# Mutating a minibinder against ribosome maturation factor RimM

Target, RimM from Flavobacteriales: MNKADCFYLGHISKLHGFKGEVSLFLDVTNPEDYKSIDAIFIDIDNSLTPFFVETIRIKNKGFATIKLKDVDDEFKARSLLRKEVYLSMKFLPKLEGVNFYDHEVIGFNVFDQREGYIGELKSVIDLKLNPLLQIVHNDKEILIPLIKGLVKKIDRINNELYIKAPEGLIDLYLQ

Starting minibinder: SREKLKELNEAVKIILRKLIELGDYEKFERLVKKFGKKFKKSANIEEKFRVLREMEEEYEELKRQ

Every structure and binding outcome here came from computer modelling rather than measurement.

## Phenylalanine 28 to aspartate, lysine 33 to leucine

The sequence containing these mutations was predicted to bind far more loosely than the starting design, which served as the reference. On binder helix 2, Phe28 had rested against target Pro145 and Leu169, while Lys33 made a salt bridge and a backbone hydrogen bond with target Glu167. The mutant could not be placed reliably, plausibly because it both put charge against a hydrophobic patch and removed an ion pair.

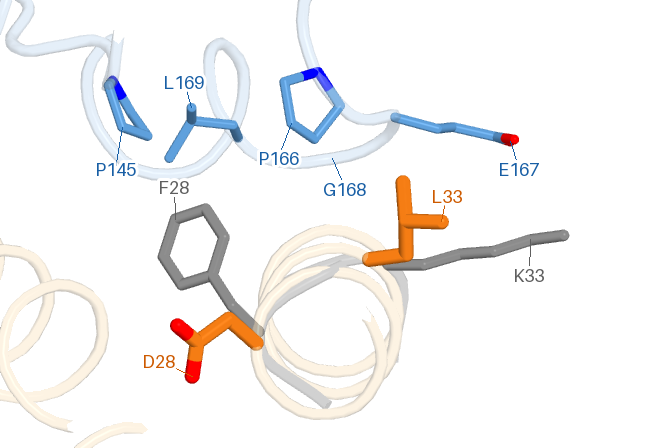
Phenylalanine 28 to aspartate and lysine 33 to leucine, overlaid on the reference pose near target Pro145, Glu167 and Leu169, with old side chains gray, new ones orange and target residues blue. Throughout, dashed lines are the polar contacts of just the one model drawn; the text goes by what most predictions agree on, which may be fewer bonds.

## Arginine 17 to leucine, glycine 36 to leucine

Benchmarked against the reference, this mutant ranked lower for predicted binding. Binder position 17, on helix 1, traded target Leu132 for Leu143, and Leu36 pressed against target Gly168, Asp171 and Leu172, which glycine had only grazed. However, binder Val12 lost target Leu172 and binder Phe28 lost target Pro145, suggesting that the new packing displaced the old.

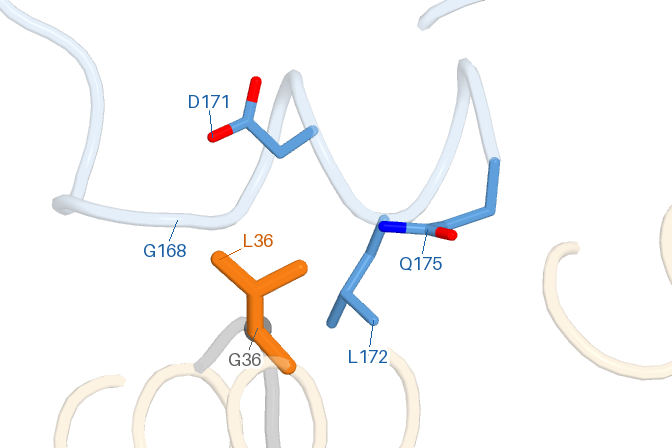
Glycine 36 to leucine beside target Gly168, Asp171 and Leu172.

## Asparagine 9 to alanine, tyrosine 25 to glutamate

Computed against the reference, the outcome was negative for binding. Binder Glu25 kept tyrosine's hydrogen bond to target Asn130 and its contact with Ile147, but no longer packed against Asn130 or Pro145, surfaces probably better suited to a ring. Alanine also removed binder Asn9's faint contacts.

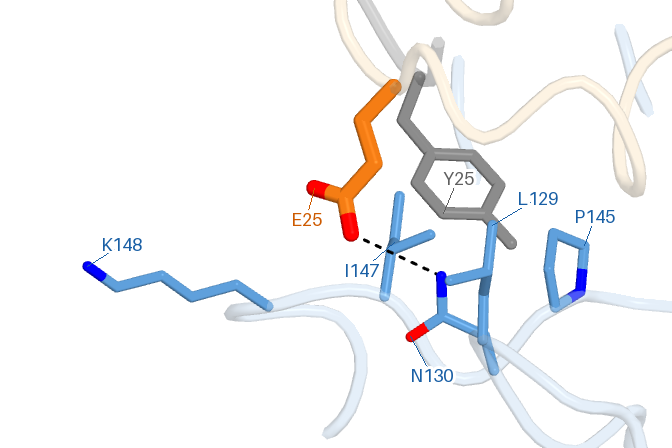
Tyrosine 25 to glutamate near target Asn130, Pro145 and Ile147.

## Leucine 5 to tryptophan, glutamate 29 to tryptophan

The sequence with both tryptophans was predicted to bind much more loosely. Binder Trp29 kept target Pro166 and added Ile147, but Trp5 hardly reached leucine's former partner, target Gln175. Binder Lys13 also stopped packing against target Glu141. These modest shifts did not readily explain so large a drop.

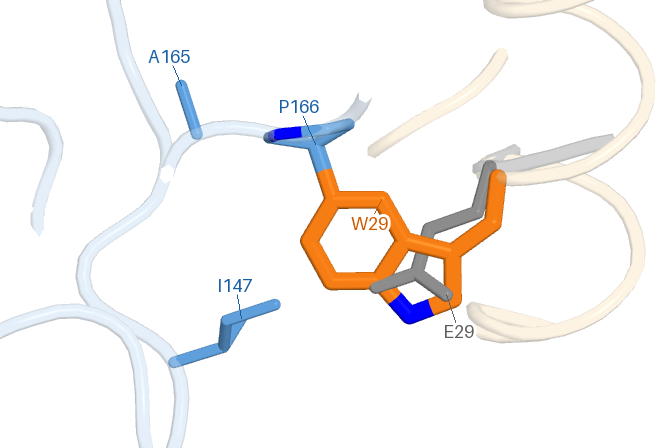
Glutamate 29 to tryptophan beside target Ile147 and Pro166.

## Isoleucine 20 to phenylalanine, glutamate 21 to arginine

This helix 1 mutant ranked below the reference for predicted binding. Binder Ile20 had nestled against target Leu132 and Pro145, whereas phenylalanine left Leu132 and reached Asn130 and Ile147. The ring may have crowded binder Tyr25, which lost its hydrogen bond to target Asn130. Binder position 21, already peripheral, found no stable partner as arginine.

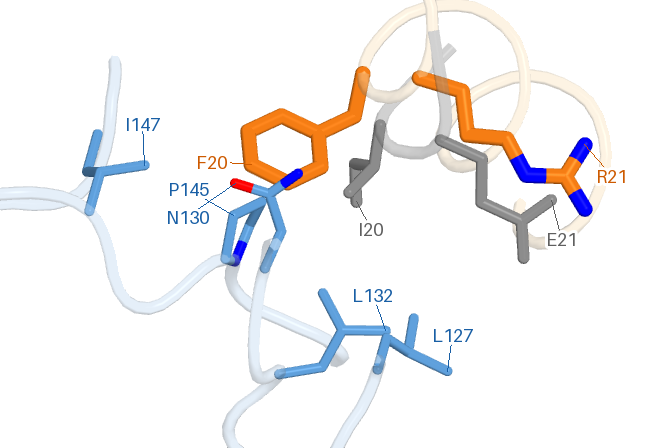
Isoleucine 20 to phenylalanine and glutamate 21 to arginine near target Asn130, Leu132 and Pro145.

## Valine 12 to alanine, lysine 13 to arginine

The computed effect on binding was negative. Binder Ala12 scarcely reached target Leu172, which valine had covered. Arg13 preserved the salt bridge to target Glu141 but lost target Tyr173, and binder Arg17 and Tyr25 lost interactions too. Shrinking the hydrophobic side chain may have contributed, though neither mutation was isolated.

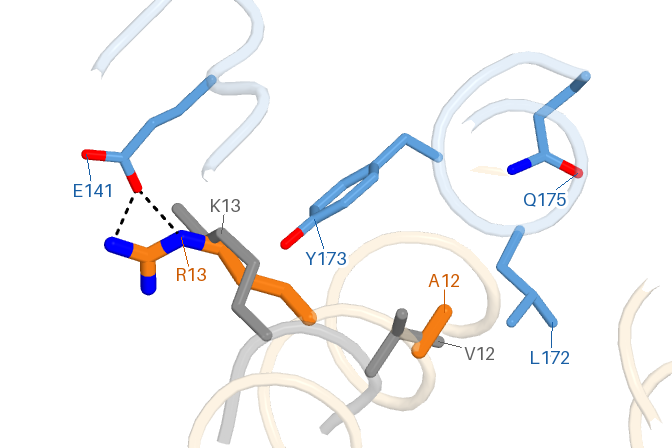
Valine 12 to alanine and lysine 13 to arginine near target Glu141, Leu172 and Tyr173.

## Phenylalanine 28 to methionine, phenylalanine 39 to leucine

With these helix 2 mutations, the binder was expected to hold the target more loosely. Position 28 exchanged target Pro145 and Leu169 for Pro166, while position 39 kept target Gln175 but lost Leu172. Both replacements were hydrophobic, so shape apparently mattered too.

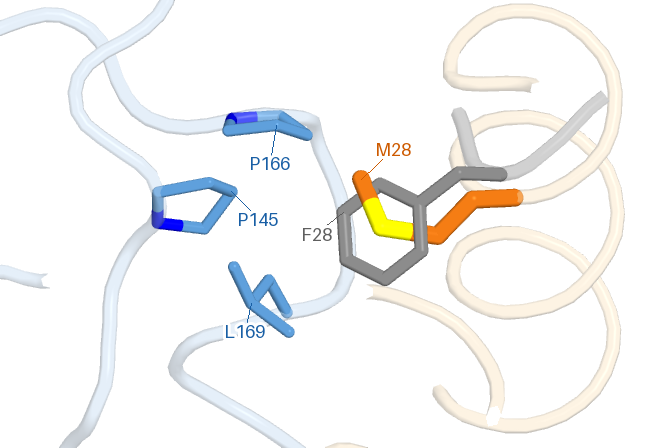
Phenylalanine 28 to methionine among target Pro145, Pro166 and Leu169.

## Glutamate 29 to tryptophan, phenylalanine 39 to glutamine

Against the reference, this mutant ranked far lower for predicted binding. Binder Glu29 had touched target Pro166, and Phe39 had covered target Leu172 and Gln175. No dependable complex emerged. A polar amide may have been a poor partner for leucine, although Trp29 had now featured in two steep declines.

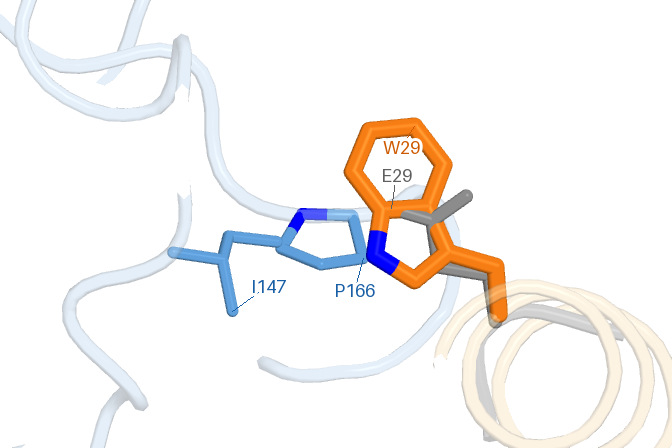
Glutamate 29 to tryptophan with target Ile147 and Pro166.

## Leucine 5 to aspartate, valine 32 to asparagine

The computed outcome was strongly negative for binding. Binder Leu5 had met target Gln175, and Val32, on helix 2, had sat against target Leu169 and Leu172. The mutant's placement was uncertain, but burying asparagine against leucines would likely leave its amide without hydrogen bonds.

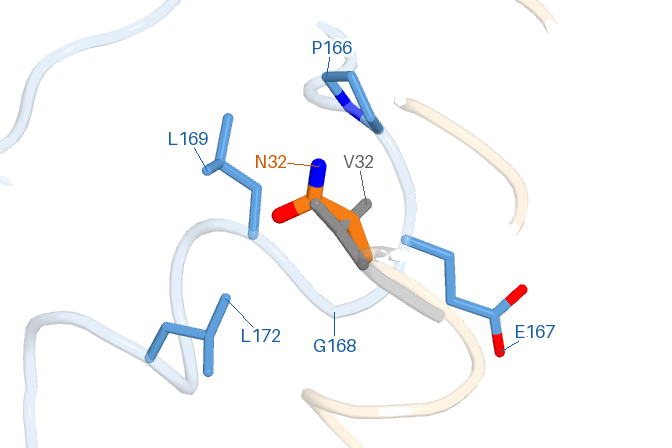
Valine 32 to asparagine near target Leu169 and Leu172.

## Phenylalanine 35 to isoleucine, lysine 40 to arginine

This sequence was predicted to bind about as tightly as the reference and was not kept. Two marginal helix 2 positions engaged, with Ile35 against target Leu172 and Arg40 forming a salt bridge to target Asp171. Binder Lys48 gained a hydrogen bond to target Gln175, while Lys13 lost packing against target Glu141. The added contacts brought no clear net benefit.

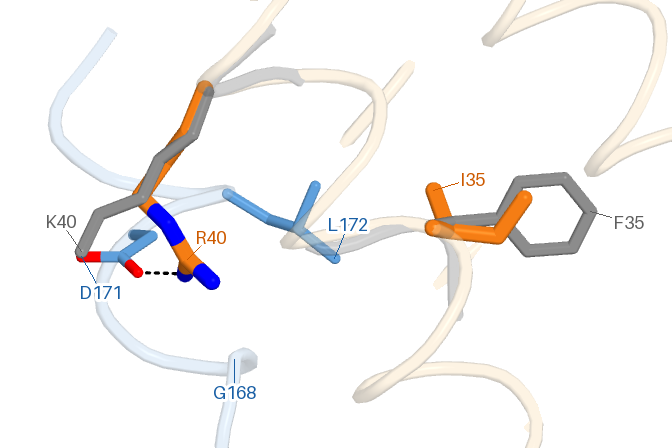
Phenylalanine 35 to isoleucine and lysine 40 to arginine beside target Asp171 and Leu172.

## Leucine 8 to valine, valine 32 to phenylalanine

Benchmarked against the reference, this mutant fell far behind in predicted binding. It had no credible docked arrangement. Shortening binder Leu8 may have cost its contact with target Gln175, and phenylalanine probably overfilled valine's space beside target Leu169 and Leu172.

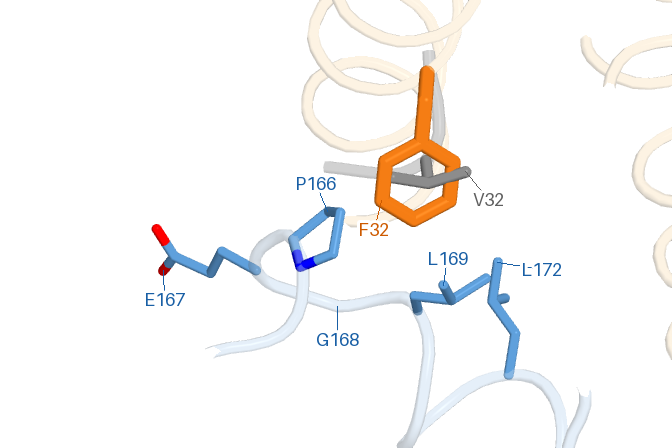
Valine 32 to phenylalanine near target Leu169 and Leu172.

## Valine 32 to leucine, lysine 40 to histidine

The modelled result was sharply negative for binding. Again, the binder could not be positioned with confidence. Its Lys40 had only brushed target Asp171, so suspicion fell on position 32, where even leucine may have been too large to fit against the target's leucines.

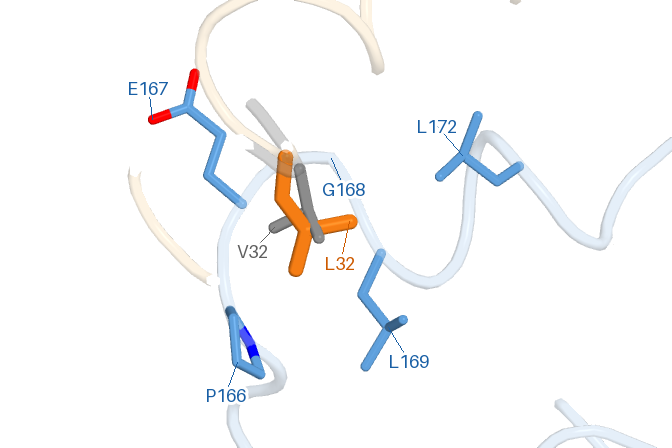
Valine 32 to leucine near target Gly168, Leu169 and Leu172.

## Leucine 5 to arginine, lysine 13 to arginine

The sequence containing both arginines was predicted to bind more tightly and became the reference. Binder Arg5 largely withdrew from target Gln175, while Arg13 kept the salt bridge to target Glu141 and the contact with Tyr173. Arginine's flat, charged tip can suit both a carboxylate and a ring, but the contacts did not explain the gain, and Arg13 had fared worse alongside Ala12.

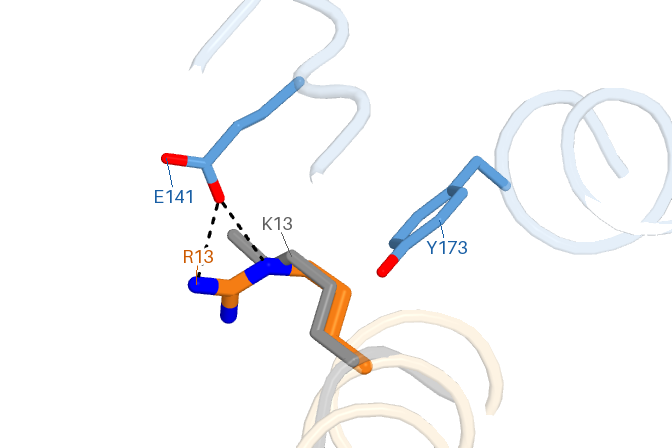
Lysine 13 to arginine beside target Glu141 and Tyr173.

## Arginine 13 to glutamate, phenylalanine 28 to aspartate

Against the new reference, this mutant ranked far lower for predicted binding. No trustworthy complex resulted. Binder Glu13 presumably repelled target Glu141, arginine's salt bridge partner, while Asp28 again offered charge where a ring had covered target Pro145 and Leu169.

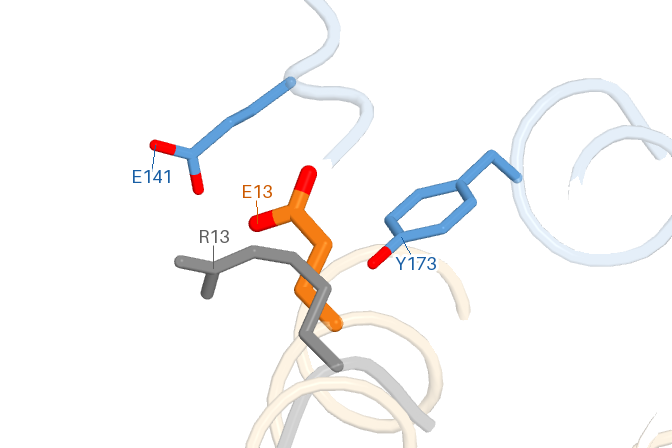
Arginine 13 to glutamate with target Glu141 and Tyr173.

## Phenylalanine 35 to glutamine, phenylalanine 39 to isoleucine

The computed outcome was positive for binding, and this mutant, still carrying both arginines, became the reference. Binder position 35 continued to skim target Leu172, and Ile39 retained target Leu172 and Gln175, whereas the earlier leucine had kept only the latter. Isoleucine's branching may have fitted well, with a polar neighbor tolerated at the rim, but the unchanged contacts left the cause open.

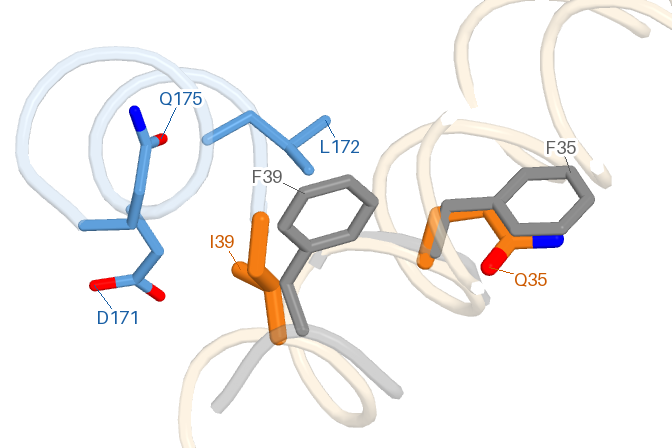
Phenylalanine 35 to glutamine and phenylalanine 39 to isoleucine near target Leu172 and Gln175.

## Asparagine 9 to glutamine, valine 12 to alanine

This sequence was predicted to bind with roughly unchanged tightness, so the reference stayed. Binder Asn9 had hydrogen bonded to target Gln175, and glutamine bonded to that residue's backbone. Binder Ala12 again fell nearly out of reach of target Leu172, a loss that was either minor here or offset.

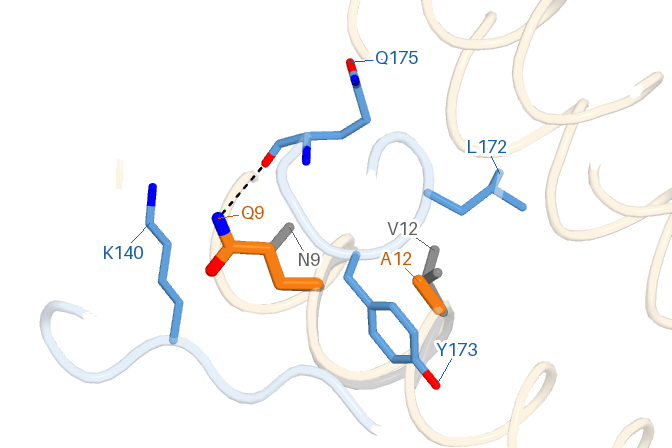
Asparagine 9 to glutamine and valine 12 to alanine near target Leu172 and Gln175.

## What the predictions favored

The best design combined leucine 5 to arginine, lysine 13 to arginine, phenylalanine 35 to glutamine and phenylalanine 39 to isoleucine. It outranked the start for predicted binding, with a confidently modelled interface.

Final sequence: SREKRKELNEAVRIILRKLIELGDYEKFERLVKKQGKKIKKSANIEEKFRVLREMEEEYEELKRQ

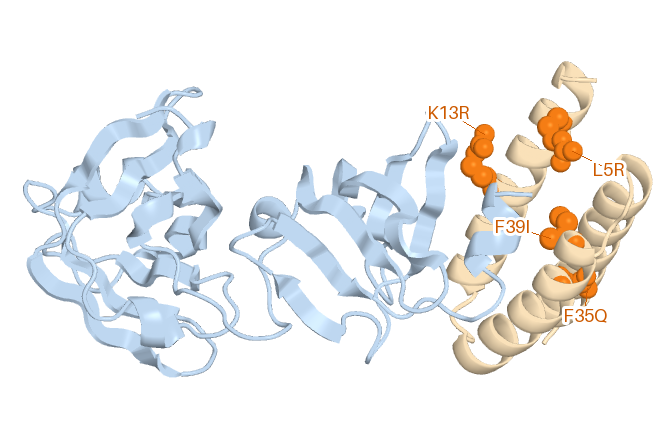
The final complex, with the target pale blue, the binder pale orange and the mutated side chains as orange spheres.

The predictions favored closely fitted hydrophobic side chains over target Leu132, Pro145, Leu169 and Leu172, supplied by binder Val12, Leu16, Ile20, Phe28, Val32, Ile39 and, from helix 3, Met55. Around that core, they favored positive residues at binder positions 13 and 33, facing target Glu141 and Glu167, and tyrosine at 25 to pack against and hydrogen bond with target Asn130. Peripheral binder positions 5 and 35 accepted polar residues.

Because mutations came in pairs, individual preferences remained inferences. The predictions disfavored designs with acidic residues at binder positions 13, 25 or 28, added bulk at 20, 29 or 36, or any tested replacement of Val32.